Nanobody substitutions against a WYL domain-containing protein

An isoleucine stands out from a strand of our target, a WYL domain-containing protein from Bacillaceae, with a histidine beside it and more greasy side chains on nearby strands. Our binder is a nanobody of 119 residues. Every structure and outcome here is a model's prediction, and none has been checked by experiment.

The target sequence, possibly one domain of the protein, is: MNSTFKCCLEQQTPVEIIYLAANGHITQRTILIKGINGHTVRARCLLRNQERTFKLNHILAARMVKGRRTESA

The starting nanobody is: EVQLVESGGGVVQPGGSLRLSCAASGSISNILAMAWYRQAPGKQRELVALIFGDWAELSADSVKGRFTISRVNAKDTVYLQMNSLRPEDTALYYCYMTIRYYGHEYAYWGQGTLVTVSS

Predicted starting complex, target first:
Amino acid sequence: MNSTFKCCLEQQTPVEIIYLAANGHITQRTILIKGINGHTVRARCLLRNQERTFKLNHILAARMVKGRRTESA
Amino acid sequence: EVQLVESGGGVVQPGGSLRLSCAASGSISNILAMAWYRQAPGKQRELVALIFGDWAELSADSVKGRFTISRVNAKDTVYLQMNSLRPEDTALYYCYMTIRYYGHEYAYWGQGTLVTVSS
């Protein structure tokens, strides 16, 4: 997961993440990574155009956006 | 209004099995996530297992290999197969779903079904 985030930071490639929010909800975000430290990822949430800090241990899954795949539900 | 209805809870002996089910009442489309959480007395609610879209299926380390989450797409129903149950699995189990509707995500919780594992 960290290598994916480093690659996406360097190439400015959007990342889809599944995140466990503090209120216990599971959310999906498409983010553009701006910085990585040992415990957090600072990123811009593309849907809301807001910068947020995400805890690495609350990121449940991540994948690079390749070819603009459409998610189904 | 969407309501999640859990079933399948009960009292079982250690080593036993239960299957929890959760059905949505009403019409749900664009389900993004289906999950089970649990809350034991005196503890915080924790995620047990999750299906997220077409790309993620996860379970907590404490239940890995013993619990399996599954879904039936035609029925908007999610299951939790619980095998090799232990007393520490005793908890109120909650169904959780997220839908995406016109760019917004909405979360729905069931009322919970009790699982008691005791000899």
């Amino acid at each position: 997961m960290n290598s994916t985030f480093k690659c996406c930071l360097e190439q400015q490639t959007p990342v889809e993440i599944i995140y466990l929010a503090a209120n216990g909800h599971i959310t999906q975000r498409t983010i553009l990574i701006k910085g990585i430290n040992g415990h957090t990822v600072r990123a811009r949430c593309l849907l809301r155009n807001q910068e947020r800090t995400f805890k690495l241990n609350h990121i449940l899954a991540a994948r690079m956006v390749k070819g603009r795949r459409t998610e189904s539900a | 209004e969407v309501q999640l209805v859990e079933s399948g809870g009960g009292v079982v002996q250690p080593g036993g099995s239960l299957r929890l089910s959760c059905a949505a009442s009403g019409s749900i489309s664009n389900i993004l996530a289906m999950a089970w959480y649990r809350q034991a007395p005196g503890k915080q609610r924790e995620l047990v297992a999750l299906i997220f879209g077409d790309w993620a299926e996860l379970s907590a380390d404490s239940v890995k290999g013993r619990f399996t989450i599954s879904r039936v797409n035609a029925k908007d129903t999610v299951y939790l197969q619980m095998n090799s149950l232990r007393p520490e699995d005793t908890a109120l189990y909650y169904c959780y779903m997220t839908i995406r509707y016109y760019g917004h995500e909405y979360a729905y919780w069931g009322q919970g079904t009790l699982v008691t594992v005791s000899s």

Numbering is sequential along each chain, with no antibody scheme. At the start, the nanobody's Tyr37, Leu47, Leu50, Phe52 and Tyr96 surround that isoleucine, the target's Ile26. A script chooses the substitutions, always in the nanobody, and we compare each candidate with the best design so far, the reference.

1. We begin with Asn30Leu + Leu50Ile + Asp54Gln + Leu58Tyr. In CDR2, Leu50 touches the target's Ile26, Leu58 its Leu60, and Asp54 grazes its Arg69; Asn30 in CDR1 has no regular partner. The candidate ranks worse, so the starting design remains the reference. The model cannot place it reliably, and we cannot tell which substitution is responsible.

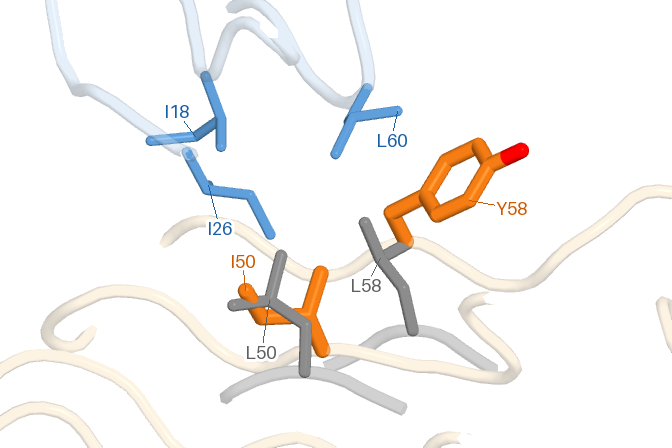
Leu50Ile and Leu58Tyr near the target's Ile18, Ile26 and Leu60, with old side chains gray, new ones orange and target residues blue. The close-ups each come from a single predicted structure, whose polar contacts are dashed; only those that persist from model to model count as bonds in the text.

2. Now take Leu58Tyr alone, replacing the leucine that meets the target's Leu60. This is predicted to strengthen binding, and it becomes the reference. Tyrosine keeps the contact, and the nanobody's framework Leu47 now reaches Leu60 too. The broad ring probably covers this hydrophobic spot more fully.

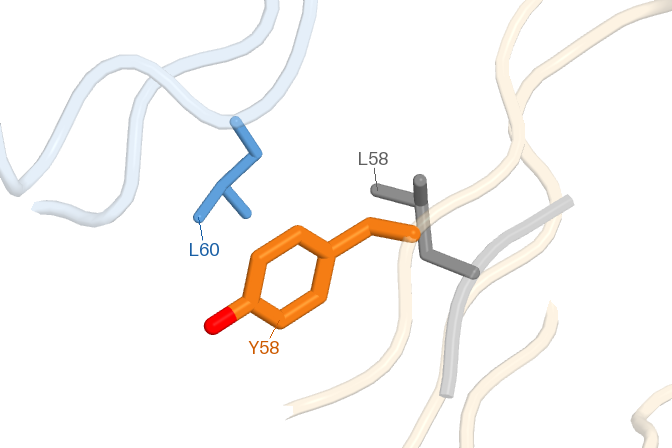
Leu58Tyr beside the target's Leu60.

3. Leu50Ile alters a side chain that now lies against the target's Ile26 and Leu60. The candidate ranks far lower and is dropped. No dependable binding arrangement emerges. Isoleucine matches leucine in size and greasiness but branches closer to the backbone, so the position appears sensitive to shape.

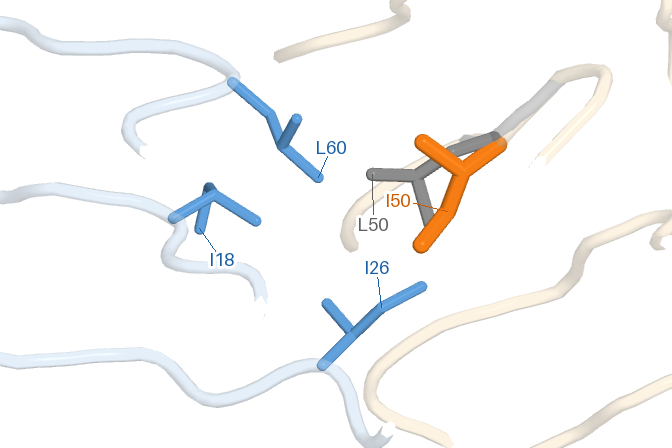
Leu50Ile laid onto the earlier design's pose, with the target's Ile18, Ile26 and Leu60.

4. Next comes Leu50Phe + Tyr58Phe + Tyr96Ile + Thr98Ser. Leu50 and Tyr58 share the target's Leu60, and Leu50 also meets Ile26. In CDR3, Tyr96 rests on the target's His25 and Ile26 and hydrogen-bonds to the Ile26 backbone, while Thr98 has no lasting contact. The set ranks far worse and is discarded. Its placement is uncertain; crowding at 50 and the lost tyrosine at 96 are both plausible causes.

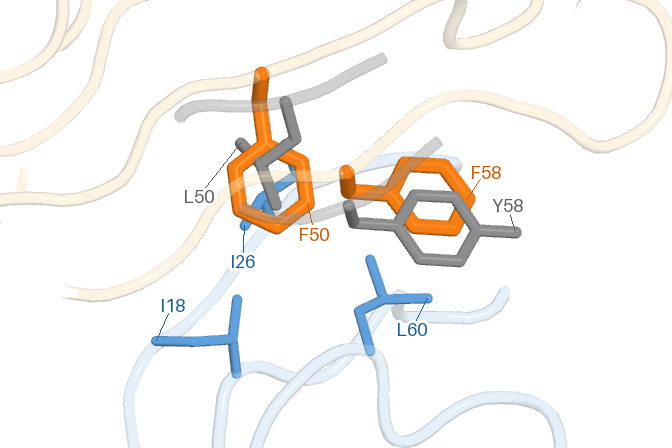
Leu50Phe and Tyr58Phe near the target's Ile18, Ile26 and Leu60.

5. In Ala35Pro + Phe52Leu + Tyr58Glu + Ala107Leu, the old Phe52 spans the target's Ile18, Ile26 and Gln28, and Tyr58 covers its Leu60. Ala35 and Ala107 just brush its Ile26 and His25, respectively. We keep the reference, because this ranks far lower. The model finds no convincing pose. Proline may disturb a strand, and glutamate is a poor partner for leucine, but neither effect is isolated.

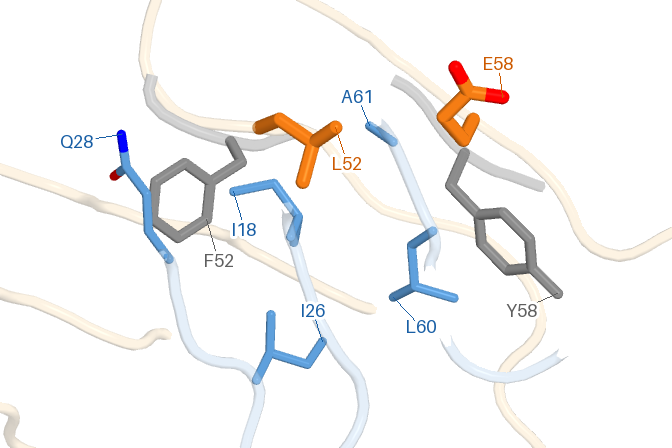
Phe52Leu and Tyr58Glu with the target's Ile18, Ile26, Gln28, Leu60 and Ala61.

6. Leu50Arg + Phe52Tyr + Tyr58Leu + Tyr96Phe changes residues that together cover the target's Ile18, His25, Ile26, Gln28 and Leu60. The combination is predicted to destabilize the complex greatly, and it is set aside. With no trustworthy pose to inspect, we can only suspect the long, charged arginine among hydrophobic neighbors, or the lost rings and hydroxyls.

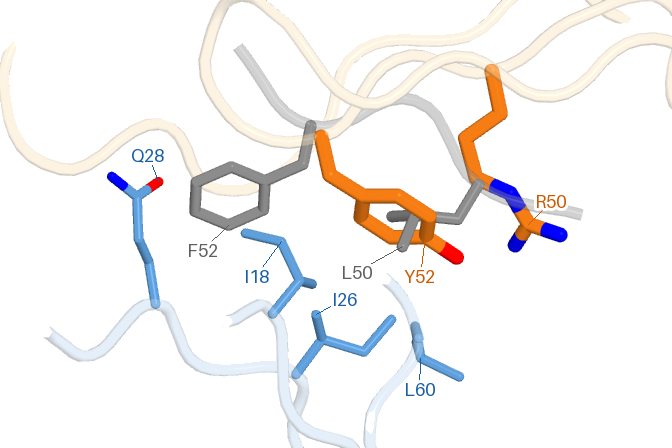
Phe52Tyr and Leu50Arg with the target's Ile18, Ile26, Gln28 and Leu60.

7. Phe52Tyr by itself adds a hydroxyl to the ring lying across the target's Ile18, Ile26 and Gln28. It ranks higher, and we carry it forward. The ring keeps the same partners, so its contacts do not explain the gain, though a polar tip may suit a patch bordered by glutamine. Notice that the previous candidate concealed this useful substitution.

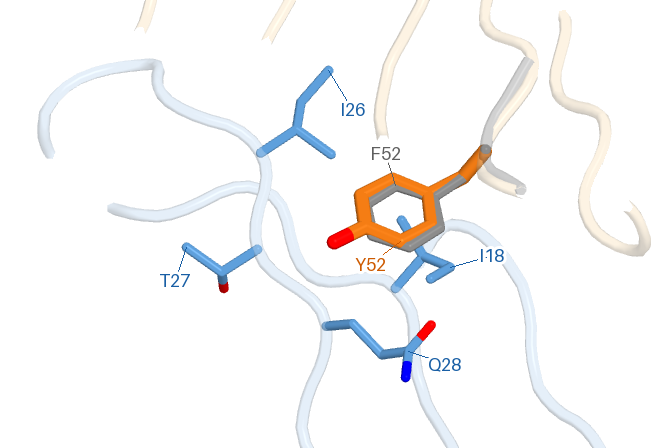
Phe52Tyr by the target's Ile18, Ile26, Thr27 and Gln28.

8. Consider Leu50Asp + Tyr52Phe + Trp55Leu + Tyr58Ile. Trp55, in CDR2, stretches over the target's Glu16, Ile18, Ala61, Ala62 and Arg63, and the others cover its Ile18, Ile26, Gln28 and Leu60. This ranks far worse, leaving the reference in place. The nanobody has no well-defined position, perhaps because aromatic surface is lost just as a charge arrives beside the target's Ile26.

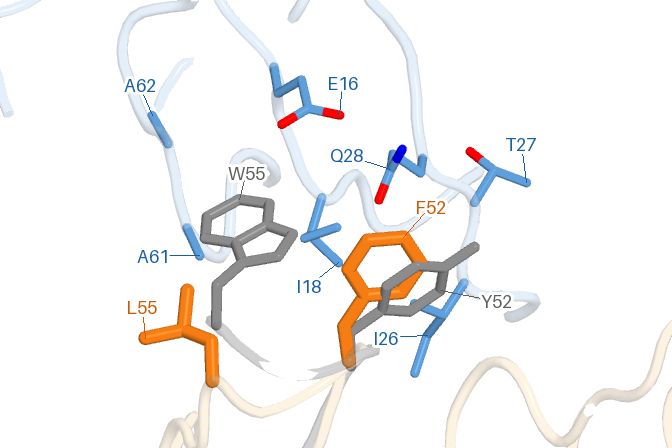
Tyr52Phe and Trp55Leu laid onto the earlier design's pose, near the target's Glu16, Ile18, Ile26, Gln28 and Ala61.

9. Ala107His enlarges a CDR3 residue that only skims the target's His25. The ranking is essentially unchanged, and the reference stays. The new ring does lie against His25, but a hydrogen bond that the reference makes from Tyr96 to that histidine disappears. An added contact need not bring a net gain.

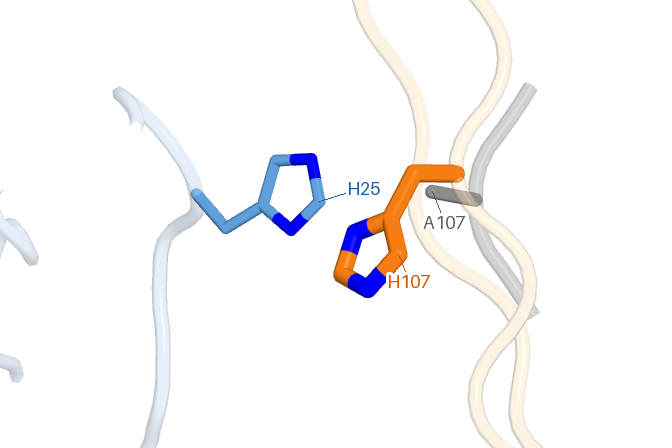
Ala107His next to the target's His25.

10. Leu50Val + Tyr52Asn + Trp55Glu + Ala56Ile reworks CDR2. Leu50 and Tyr52 sit on the target's Ile26, Trp55 covers its patch around Ile18 and Ala61, and Ala56 lightly touches that patch. The candidate ranks lower and is not kept. The pose shifts: Val50 reaches the target's Ile18, Asn52 hydrogen-bonds to its Glu16 and Gln28, and Ile56 takes over much of the tryptophan's patch, while Glu55 holds nothing. The nanobody's Tyr37 loses its bond to the target's Gly24 backbone, and its Asp54 approaches the like-charged Glu16. The new contacts apparently fail to repay these costs.

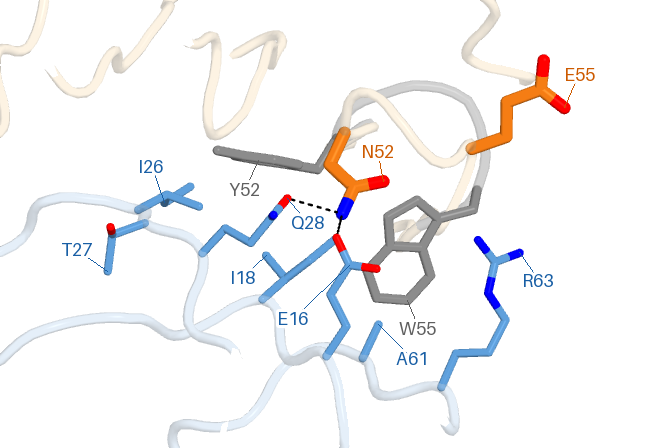
Tyr52Asn and Trp55Glu with the target's Glu16, Ile18, Ile26, Gln28 and Arg63.

11. Thr98Ser removes a methyl group from a residue with no persistent target contact. It ranks about the same, so we stay with the reference. Serine finds no partner either. The bond from Tyr96 to the target's His25 goes again, suggesting that it matters little.

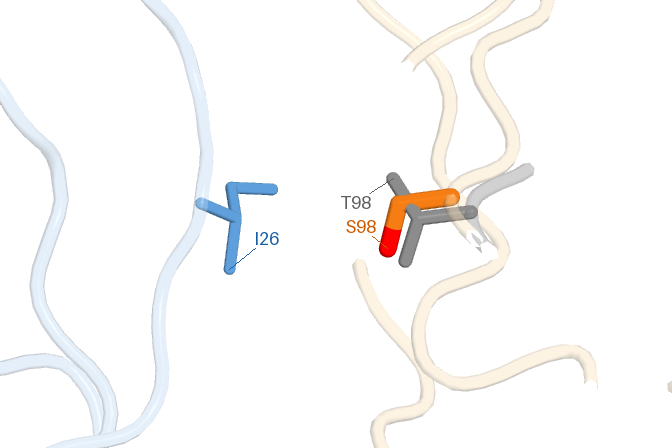
Thr98Ser near the target's Ile26.

12. Ala33Gly trims a CDR1 residue that does not engage the target. The ranking holds level, and the substitution is not adopted. Glycine makes no contact either, so the methyl seems dispensable.

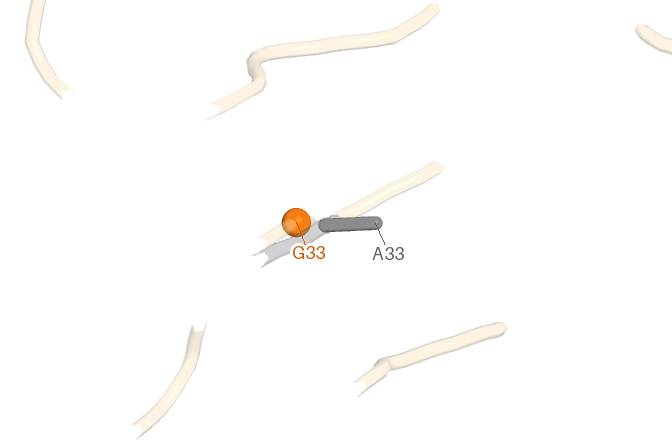
Ala33Gly, with no target residue close enough to be drawn.

13. With Tyr52Lys + Trp55Met + Tyr58Asp + Tyr96Ser, we replace aromatics that cover the site from the target's His25 and Ile26 across to Ile18, Leu60 and Arg63. Binding is predicted to weaken sharply, and the reference stands. The model cannot settle on a pose. Flexible or small side chains presumably cannot supply the rings' broad surfaces.

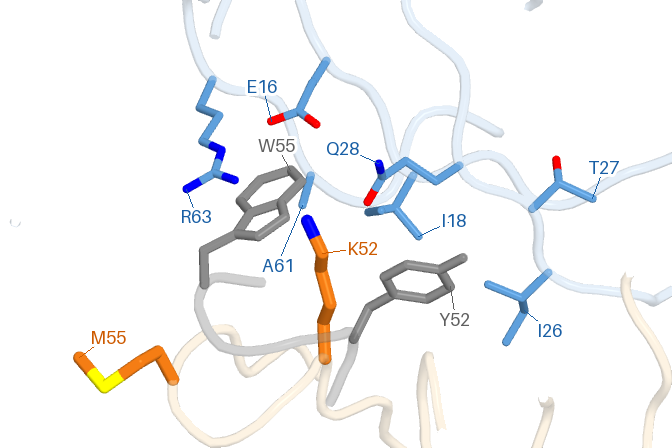
Trp55Met and Tyr52Lys laid onto the earlier design's pose, near the target's Glu16, Ile18, Ile26, Gln28 and Arg63.

14. Tyr96Ser alone removes the ring that leans on the target's His25 and Ile26 and hydrogen-bonds to His25 and the Ile26 backbone. It ranks worse and is rejected. Serine makes no stable contact, and the nanobody's Tyr37 also loses touch with Ile26. Serine retains a hydroxyl but is probably too short to reach the strand.

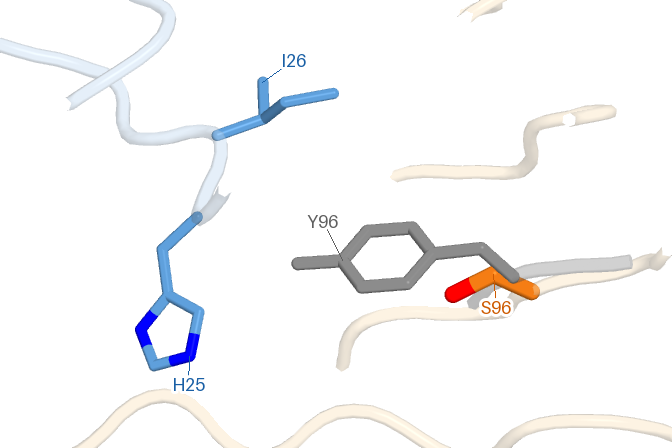
Tyr96Ser with the target's His25 and Ile26.

15. We turn to Ile28Thr + His104Glu + Glu105Asn + Ala107His, in CDR1 and CDR3. Ala107 grazes the target's His25; the others have no consistent contact in the reference, although Glu105 paired with the target's Arg29 at the start. This candidate ranks better and becomes the reference. His107 rests against His25, Tyr96 loses its bond there, and the other new residues stay free. Since Ala107His alone was neutral, the contacts leave the gain unexplained.

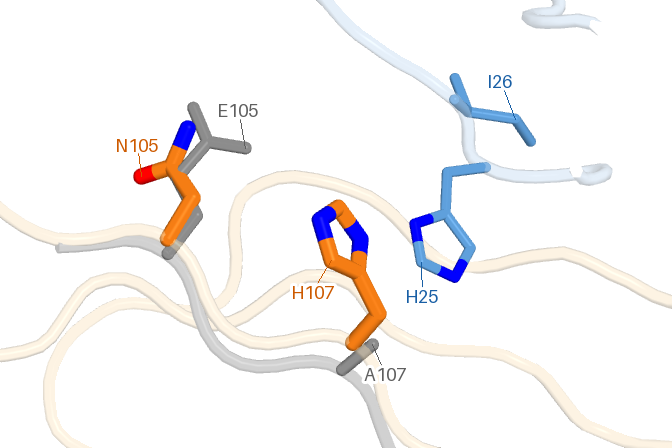
Ala107His and Glu105Asn near the target's His25 and Ile26.

16. Leu50Ile + Trp55Tyr + Tyr58Leu + His107Asn alters the residues facing, in order, the target's Ile26, its Ile18 and Ala61 patch, its Leu60 and its His25. The result ranks far lower, and we discard it. No reliable pose is found. Leu50Ile did comparable damage alone, so we learn little about tyrosine at 55.

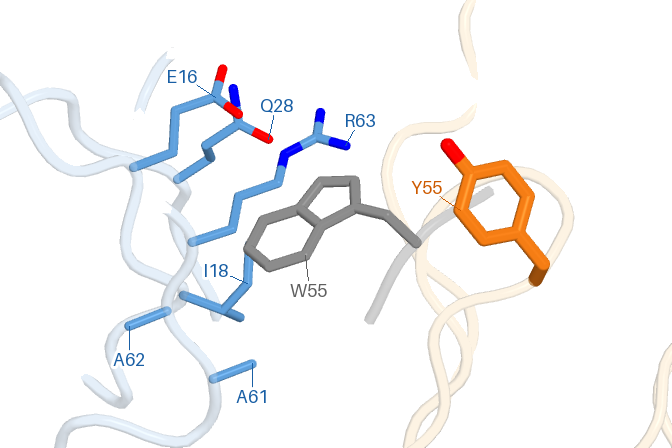
Trp55Tyr laid onto the earlier design's pose, with the target's Glu16, Ile18, Ala61, Ala62 and Arg63.

17. In Ala33Gly + Tyr52Trp + Glu57Pro + Thr98Ser, Tyr52 lies over the target's Ile18, Ile26 and Gln28, and Thr98 brushes its Ile26; Ala33 and Glu57 have no regular partners. The set is predicted to stabilize the complex, giving us a new reference. Trp52 keeps the old contacts, extends to the target's Thr27 and hydrogen-bonds to its Gln28. Trp55 now touches and bonds to Gln28 too, and Asp54 forms a salt bridge with the target's Arg63. The larger ring is a likely contributor, since the changes at 33 and 98 were neutral earlier, but we cannot separate it from Pro57, which may stiffen the loop.

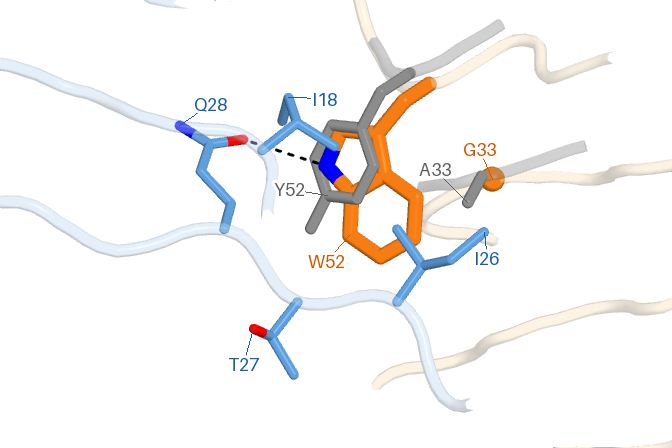
Tyr52Trp and Ala33Gly, with the target's Ile18, Ile26, Thr27 and Gln28.

18. Trp55Thr replaces the ring that covers the target's Glu16, Ile18 and Ala61 through Arg63 and bonds to its Gln28. The candidate ranks far worse, and tryptophan stays. Threonine reaches only Ala61, so the likely cost is the broad surface left uncovered, along with the hydrogen bond.

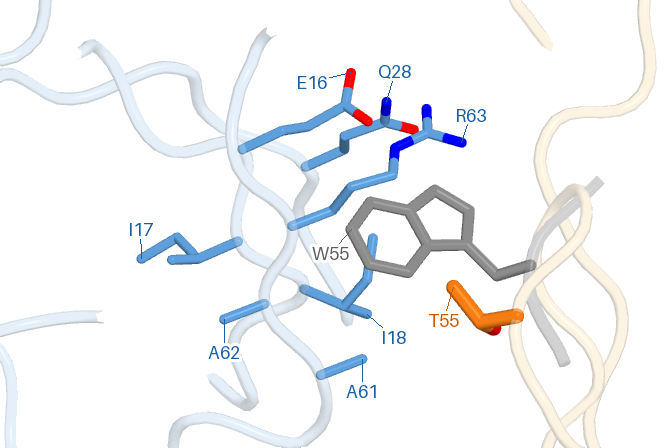
Trp55Thr with the target's Glu16, Ile18, Gln28, Ala61, Ala62 and Arg63.

19. Ser98Asp puts a charge where serine skims the target's Ile26. This is predicted to weaken binding and is not retained. Aspartate also only skims Ile26. Trp55 gains the target's Ile17 and His107 bonds to its His25, but Trp52 loses Thr27 and Trp55 its bond to Gln28. A carboxylate may be unwelcome at this hydrophobic edge, where threonine and serine are tolerated.

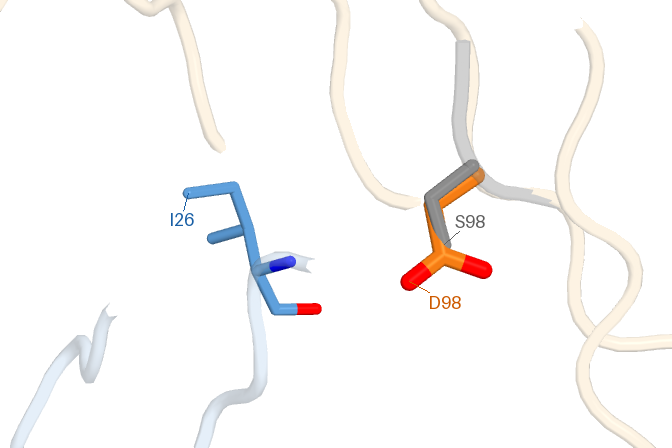
Ser98Asp near the target's Ile26.

The best design overall is candidate 17, which ranks far better than the start, although its predicted interface is only moderately confident. It carries Ile28Thr + Ala33Gly + Phe52Trp + Glu57Pro + Leu58Tyr + Thr98Ser + His104Glu + Glu105Asn + Ala107His.

Its sequence is: EVQLVESGGGVVQPGGSLRLSCAASGSTSNILGMAWYRQAPGKQRELVALIWGDWAPYSADSVKGRFTISRVNAKDTVYLQMNSLRPEDTALYYCYMSIRYYGENYHYWGQGTLVTVSS

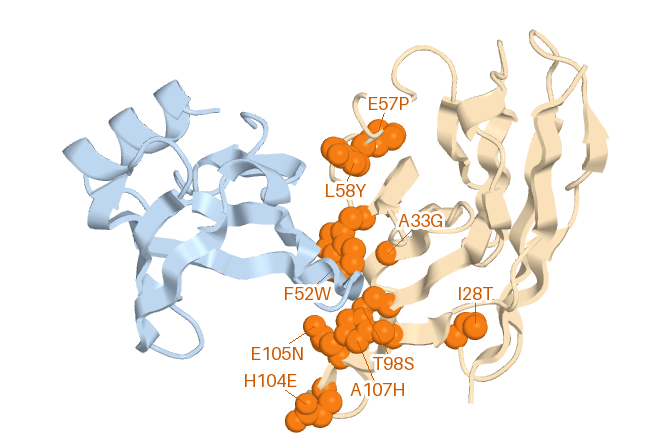
The whole final complex, with the target pale blue, the nanobody pale orange and side chains that differ from the start as orange spheres.

So what does this target want? The predictions favor a nanobody that encloses the target's Ile26 with hydrophobic and aromatic side chains. They favor leucine at 50, where even isoleucine fares badly, and tyrosine at 96, whose length lets it reach the target's backbone. The framework's Tyr37 and Leu47 complete that enclosure, though neither is varied here.

In CDR2, the predictions favor large rings with a polar group: tyrosine or tryptophan at 52 across the target's Ile18, Ile26 and Gln28, tryptophan at 55 over its Ile18 and Ala61 patch, and tyrosine at 58 on its Leu60. Positions 33 and 107 tolerate the substitutions tried, and 98 accepts serine or threonine. The predictions argue against shrinking the rings at 55 and 96, reshaping position 50 or placing a negative charge at 98.